Interviewer: The site on this helix-turn-helix protein from Bacillota mixes hydrophobic side chains with acidic and basic ones. How does a minibinder cover the former while accommodating the charges?

Target sequence: MIQERKVHENVELIRVAKGVTKKYIADKLGLSLQGYRHIGNGAVSLDVERLKIIADALGEDVKIFFKSELTDEVINRINNSIHNK

Starting binder: DDEDDDEDEDEEEEDEDFEVIEAAFGRLKATIRDLAKEGMSASDFDNLMFLMNLFDEIKRESEDSEESAHDLRQILKMFKRHIKKVRKKLAQ

Predicted complex (target, then binder):
């Protein structure tokens, strides 16, 4: 059973899995660290412009953030790569 | 300024049928044409087309339209949010 998550939750899961800092993403977005924190916790809604920048910064297709199954597949690949190496 | 984008107030979408989601998406597609006539920026047009294509791609990849409703609803929500921003720009 796949847990349905919101876009901002999937973004944070991928960011953490890839070891990318909130500050790095905030800088790419032209935001303060706190500005990104509000996006990451859902207090500020993501728009398409910001999501495209986040996806590029994380090296992922925007589509994965809308589909929790795809997000989980990416996380599993990252975790398996770390553990197998 | 960070919190002002929470004005996506009418979010009575929830457990909507796929047919309702599709109808809403169709209305938004028509809205793109209207906004383009009103002088929407190329950048905003590209973003709306991106969302339109993403919606269609996810719908096409889903073999069961009910299964994809959550994903499509989230795209629709972002689509609506961007349209609101474009309308605010054009009203200024």

Designer: It approaches mainly with helices 4 and 5. All structures and binding outcomes here are computed, not measured.

Interviewer: With that binder as the reference, take D6W+L54F. Asp6 grazes the target's Ala43 and Val44, while Leu54 rests against its Lys63 and Phe66.

Designer: This is predicted to diminish binding sharply. No reliable arrangement of the complex emerges. Phenylalanine may crowd the interface, but the tryptophan could also be responsible.

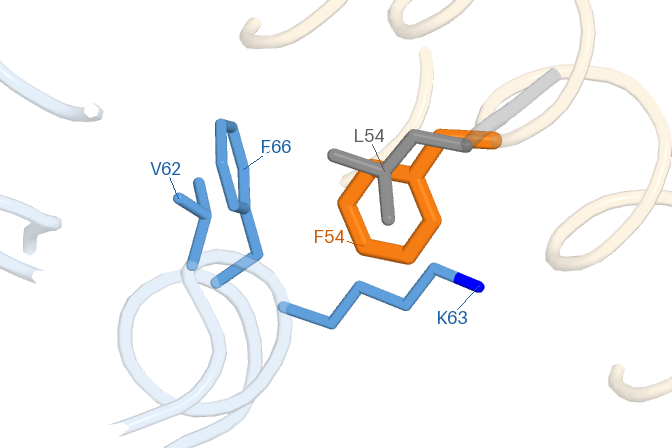
L54F near the target's Val62, Lys63 and Phe66, with the old side chain gray, the new one orange and target residues blue. Each close-up shows one of several predicted models, with close polar atoms joined by dashes; some don't hold up in repeat predictions, and the text doesn't count them.

Interviewer: What about I58D+K85N? Ile58 lies against the target's Lys63 and Lys67, and Lys85 forms a salt bridge with its Asp47.

Designer: The pair is computed to be strongly unfavorable. Asp58 bridges to Lys67 but leaves Lys63, and Asn85 has no lasting partner. The new bridge apparently cannot repay the lost packing and charge pairing.

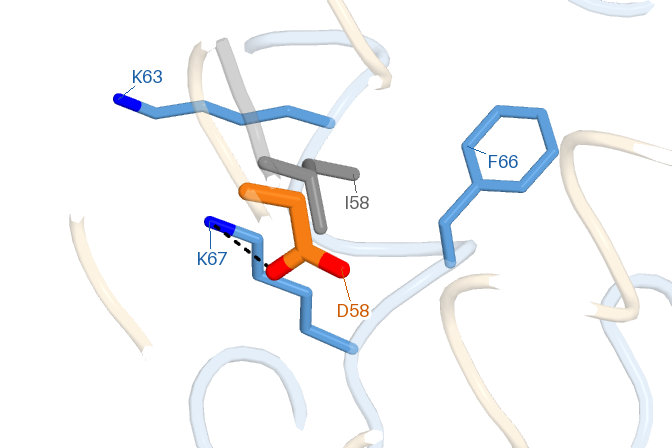
I58D beside the target's Lys63, Phe66 and Lys67.

Interviewer: And D44M+E61T+K85L? Asp44 sits near the target's like-charged Glu49, Glu61 pairs with its Lys63, and Lys85 with its Asp47.

Designer: Predicted binding falls steeply. None of the replacements keeps a steady contact, so losing salt bridges probably outweighs any relief from repulsion.

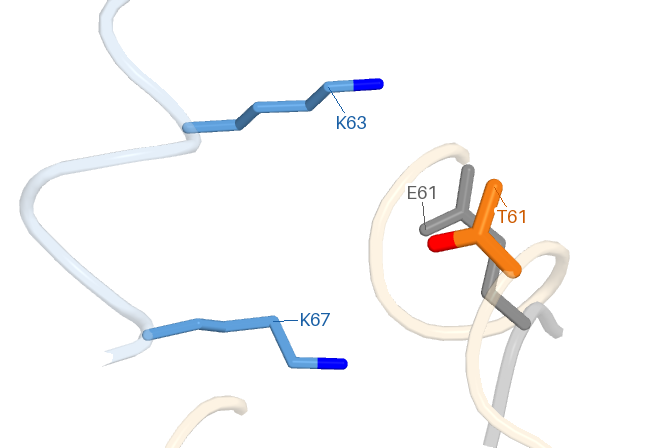
E61T beside the target's Lys63 and Lys67.

Interviewer: D71N+K85E changes that lysine too, plus Asp71, which touches the target's Lys67.

Designer: It is predicted to diminish binding. Asn71 meets the target's Glu4 and Phe66, hydrogen bonding to the latter's backbone. Glu85, however, faces Asp47, likely turning attraction into repulsion.

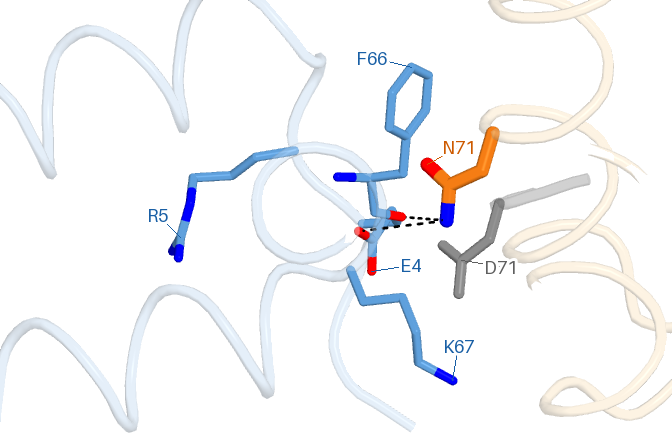
D71N among the target's Glu4, Arg5, Phe66 and Lys67.

Interviewer: How does I75V+M78F fare? Both old residues touch the target's Phe66, and Met78 also contacts its Leu46, Asp47, Val48 and Leu51.

Designer: This mutant is predicted to boost binding and becomes the reference. Val75 stays on Phe66, while Phe78 trades Val48 for the target's Val7 and keeps the rest. A rigid ring may fill this hydrophobic patch better, though neither mutation is isolated.

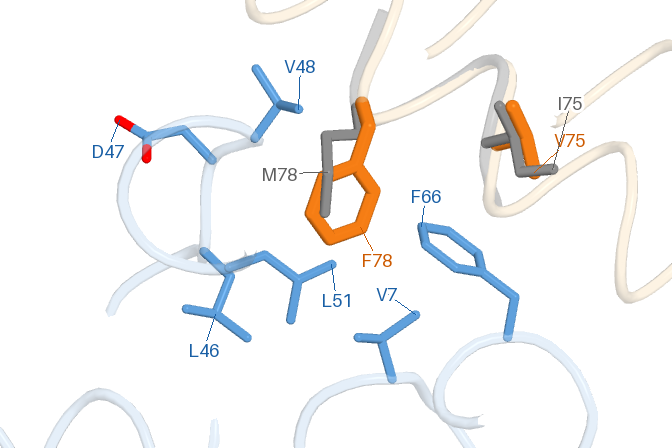
M78F and I75V with the target's Val7, Leu46, Leu51 and Phe66.

Interviewer: Consider S43K+N47L. Ser43 has no steady partner, while Asn47 touches the target's Val48 and hydrogen bonds to its Lys52.

Designer: Predicted binding is about unchanged. Lys43 pairs with the target's Glu49, and Leu47 lies against Val48 and Glu49. The hydrogen bond disappears, as does a bridge from the binder's Lys85 to Glu49, so gains and losses may cancel.

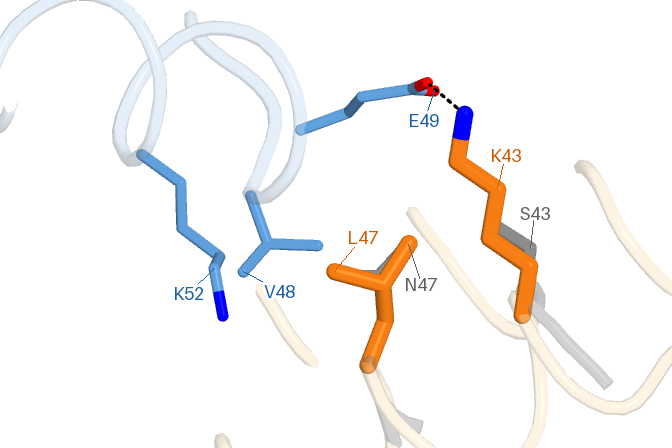
N47L and S43K near the target's Val48, Glu49 and Lys52.

Interviewer: What of L51E+L54I+E61D? The binder's Leu51 covers the target's Val48, Leu54 meets Lys63 and Phe66, and Glu61 now bridges Lys63 and Lys67.

Designer: These are computed to be unfavorable together. Glu51 puts a charge against Val48, Ile54 retains only Phe66, and the shorter Asp61 reaches only Lys63. Each could contribute.

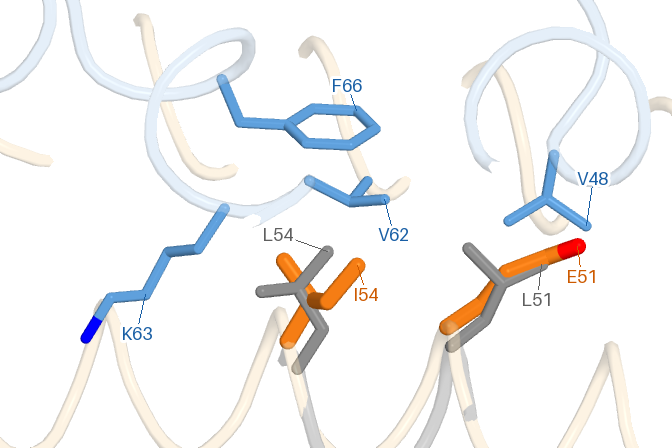
L54I and L51E near the target's Val48, Val62, Lys63 and Phe66.

Interviewer: And D6Y+D8Y+F78S? Neither aspartate holds a steady contact, while Phe78 occupies the hydrophobic patch.

Designer: Binding is predicted to diminish. The binder shifts and both tyrosines reach the target's Val44, but Ser78 touches only Phe66. Serine is probably too small and polar to cover the patch.

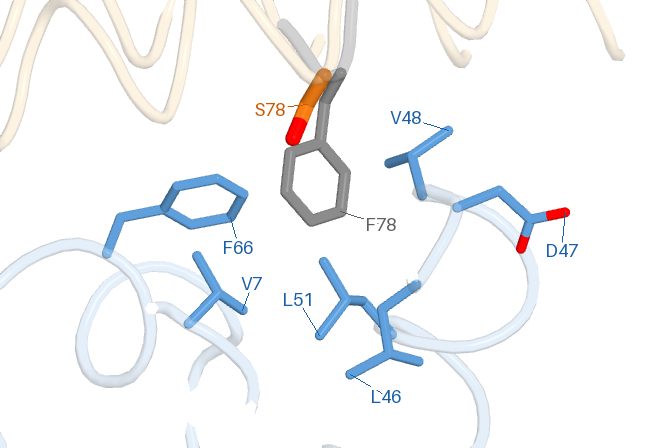
F78S with the target's Val7, Leu46, Leu51 and Phe66.

Interviewer: L51V+L54H+E67S replaces the leucines on the target's Val48 and Phe66, plus Glu67, near its like-charged Glu69.

Designer: The computed effect is severely unfavorable, and the binder finds no dependable placement. A shorter side chain at 51 and a polar ring at 54 may undermine hydrophobic packing.

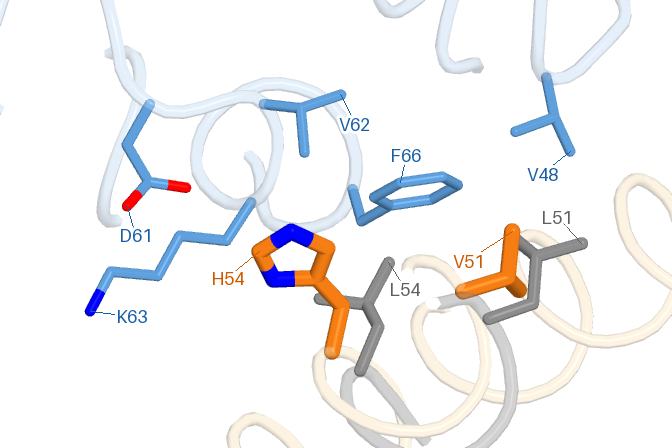
L54H and L51V near the target's Val48, Lys63 and Phe66.

Interviewer: How about Q74W+H82K? Gln74 leans on the target's Phe66, and His82 on its Val48 and Glu49.

Designer: The prediction hardly moves, so the reference stays. Trp74 adds the target's Lys6 and Val7. Lys82 keeps Val48 and bridges to Glu49 as the binder's Lys85 lets go, perhaps merely exchanging partners. The extra packing brings no evident benefit.

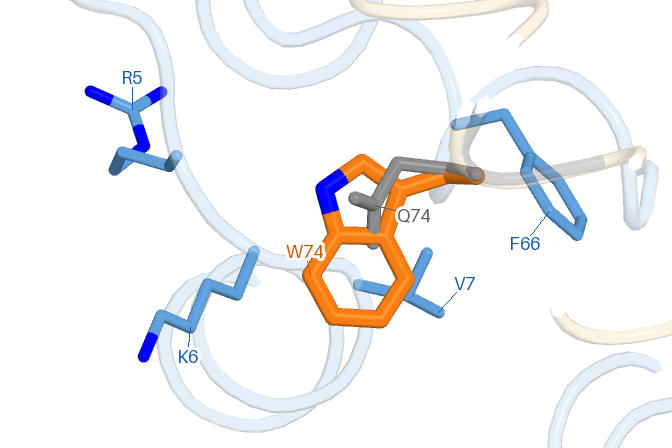
Q74W beside the target's Arg5, Lys6, Val7 and Phe66.

Interviewer: Take F78L+K85E, replacing the ring in the patch and the lysine paired with the target's Asp47 and Glu49.

Designer: That is computed to be unfavorable. Leu78 reaches only Phe66, and Glu85 contacts nothing consistently. Both lost coverage and lost salt bridges plausibly matter.

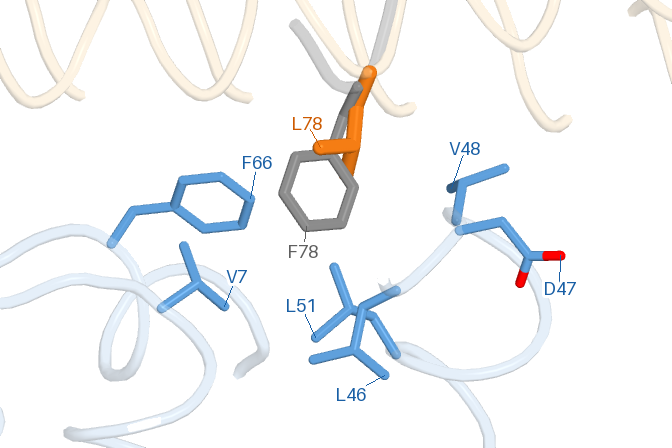
F78L with the target's Val7, Leu46, Leu51 and Phe66.

Interviewer: E7A+H70K+F78L replaces that ring while keeping Lys85. Glu7 has no steady partner, and His70 touches the target's Glu4 and hydrogen bonds to its Arg5 backbone.

Designer: It too is predicted to diminish binding. Ala7 stays free, Lys70 keeps Glu4 without the hydrogen bond, and Leu78 again meets only Phe66. The recurrence suggests leucine fits the patch poorly, although it never changes alone.

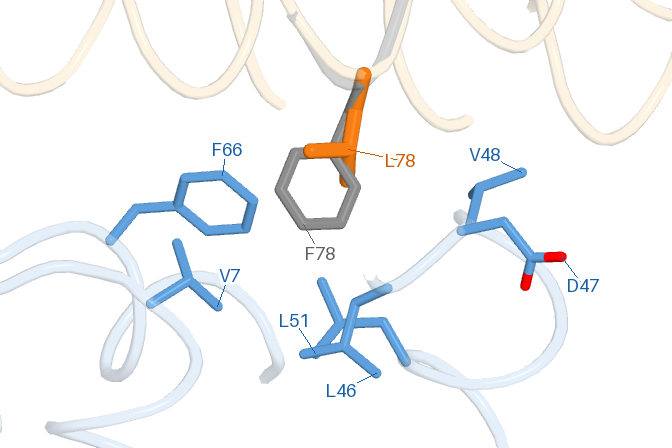
F78L near the target's Leu46, Asp47, Val48 and Phe66.

Interviewer: What happens with I32A+F50L+D71P? Ile32 has no regular target contact, Phe50 lies on the target's Val48, Lys52 and Val62, and Asp71 on its Lys67.

Designer: The combination is computed to be favorable and becomes the reference. Ala32 remains free, Leu50 keeps only Lys52, and Pro71 touches the target's Glu4 and Lys67. The binder's Glu67 gains a bridge to Lys67, while His70 loses its hydrogen bond. Proline may suit the early part of helix 5, but the contacts don't clearly explain the gain.

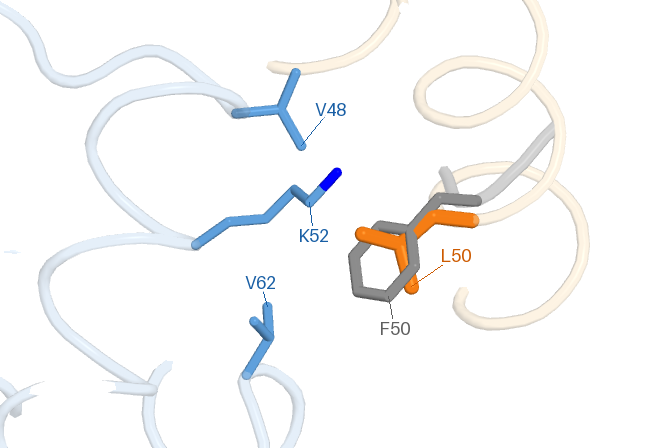
F50L beside the target's Val48, Lys52 and Val62.

Interviewer: And N47L+I58L+R73Q? Asn47 engages the target's Val48 and Lys52, Ile58 its Lys67, and Arg73 nothing steadily.

Designer: A large loss of binding is predicted. None of the new residues holds the target. N47L was tolerated alongside S43K, so either that setting compensated or another mutation matters here, perhaps the altered branching at 58.

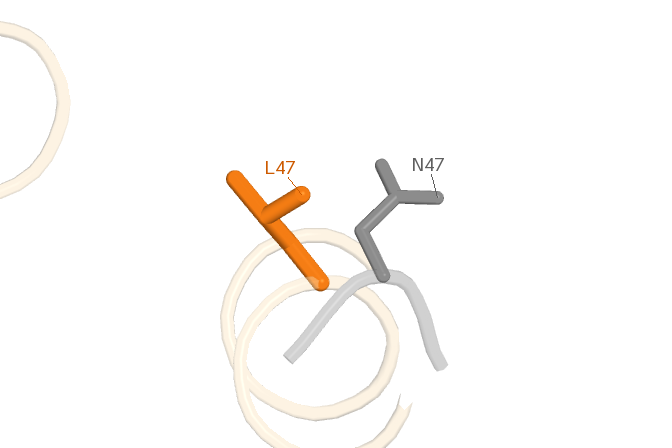
N47L, with the old binder overlaid on the new pose and no target residue near enough to draw.

Interviewer: What about E3A+A32V+D64S, where no old residue has a lasting target contact?

Designer: It is computed to be roughly neutral. The replacements also stay clear of the target, which probably explains the indifference.

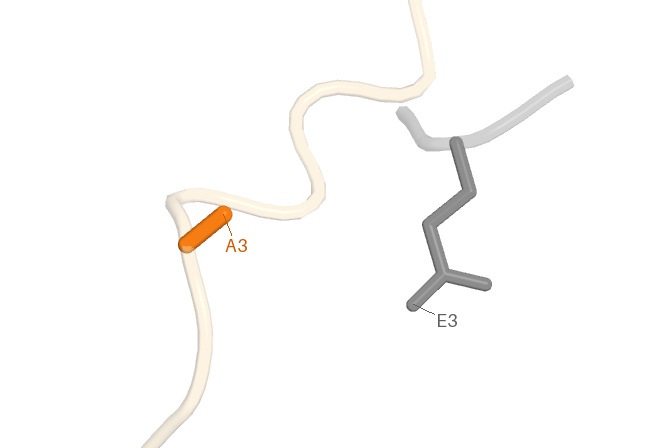
E3A, with the old binder overlaid on the new pose and no target residue within drawing range.

Interviewer: Consider L51E+L54D+E61G. The leucines cover the target's Val48, Lys63 and Phe66, and Glu61 pairs with its Lys63 and Lys67.

Designer: This is predicted to diminish binding drastically, leaving no credible bound arrangement. Acids are likely costly to bury against hydrophobic residues, while glycine cannot form salt bridges and may loosen the helix.

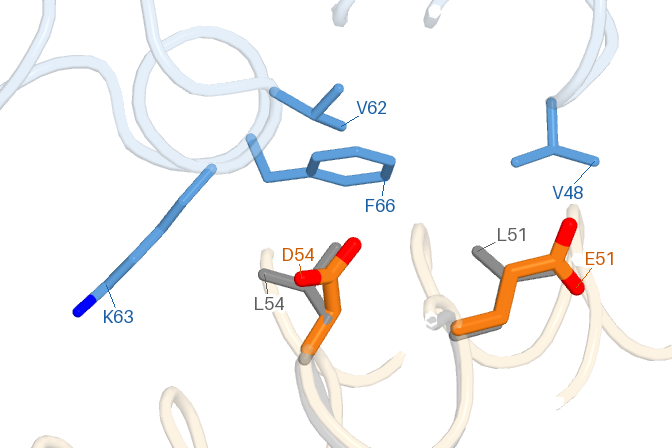
L54D and L51E, overlaid on the reference pose, near the target's Val48, Val62, Lys63 and Phe66.

Interviewer: Which design comes out best overall?

Designer: The one carrying I75V+M78F and I32A+F50L+D71P. It is predicted to bind better than the start, with a confidently modelled interface.

Final binder: DDEDDDEDEDEEEEDEDFEVIEAAFGRLKATARDLAKEGMSASDFDNLMLLMNLFDEIKRESEDSEESAHPLRQVLKFFKRHIKKVRKKLAQ

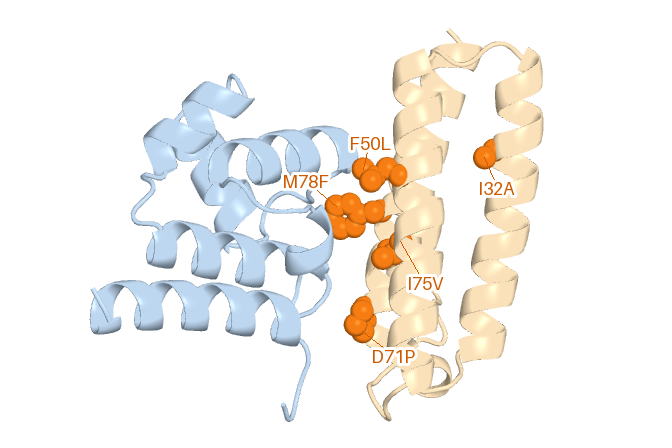
The whole final complex, with the target pale blue, the binder pale orange and side chains differing from the start as orange spheres.

Interviewer: So what does this target want from a binder?

Designer: The predictions favor a hydrophobic center. The binder's Phe78 covers the target's Val7, Leu46, Leu51 and Phe66, with Val75 also on Phe66. Leucines at binder positions 51 and 54 cover Val48 and Phe66, and Ile58 rests on Lys67. Leucine at 50 and proline at 71 belong to the best combination, without separate proof of their value.

Around that center, the predictions favor complementary charges: the binder's Glu61 toward the target's Lys63 and Lys67, and its Lys85 toward Asp47 and Glu49. Positions 74 and 82 appear more tolerant. Since mutations always come in groups, individual blame is uncertain, but the patterns argue against shrinking Phe78, replacing Leu54 or Ile58, putting an acid at 51, or giving up the charge pairs at 61 and 85.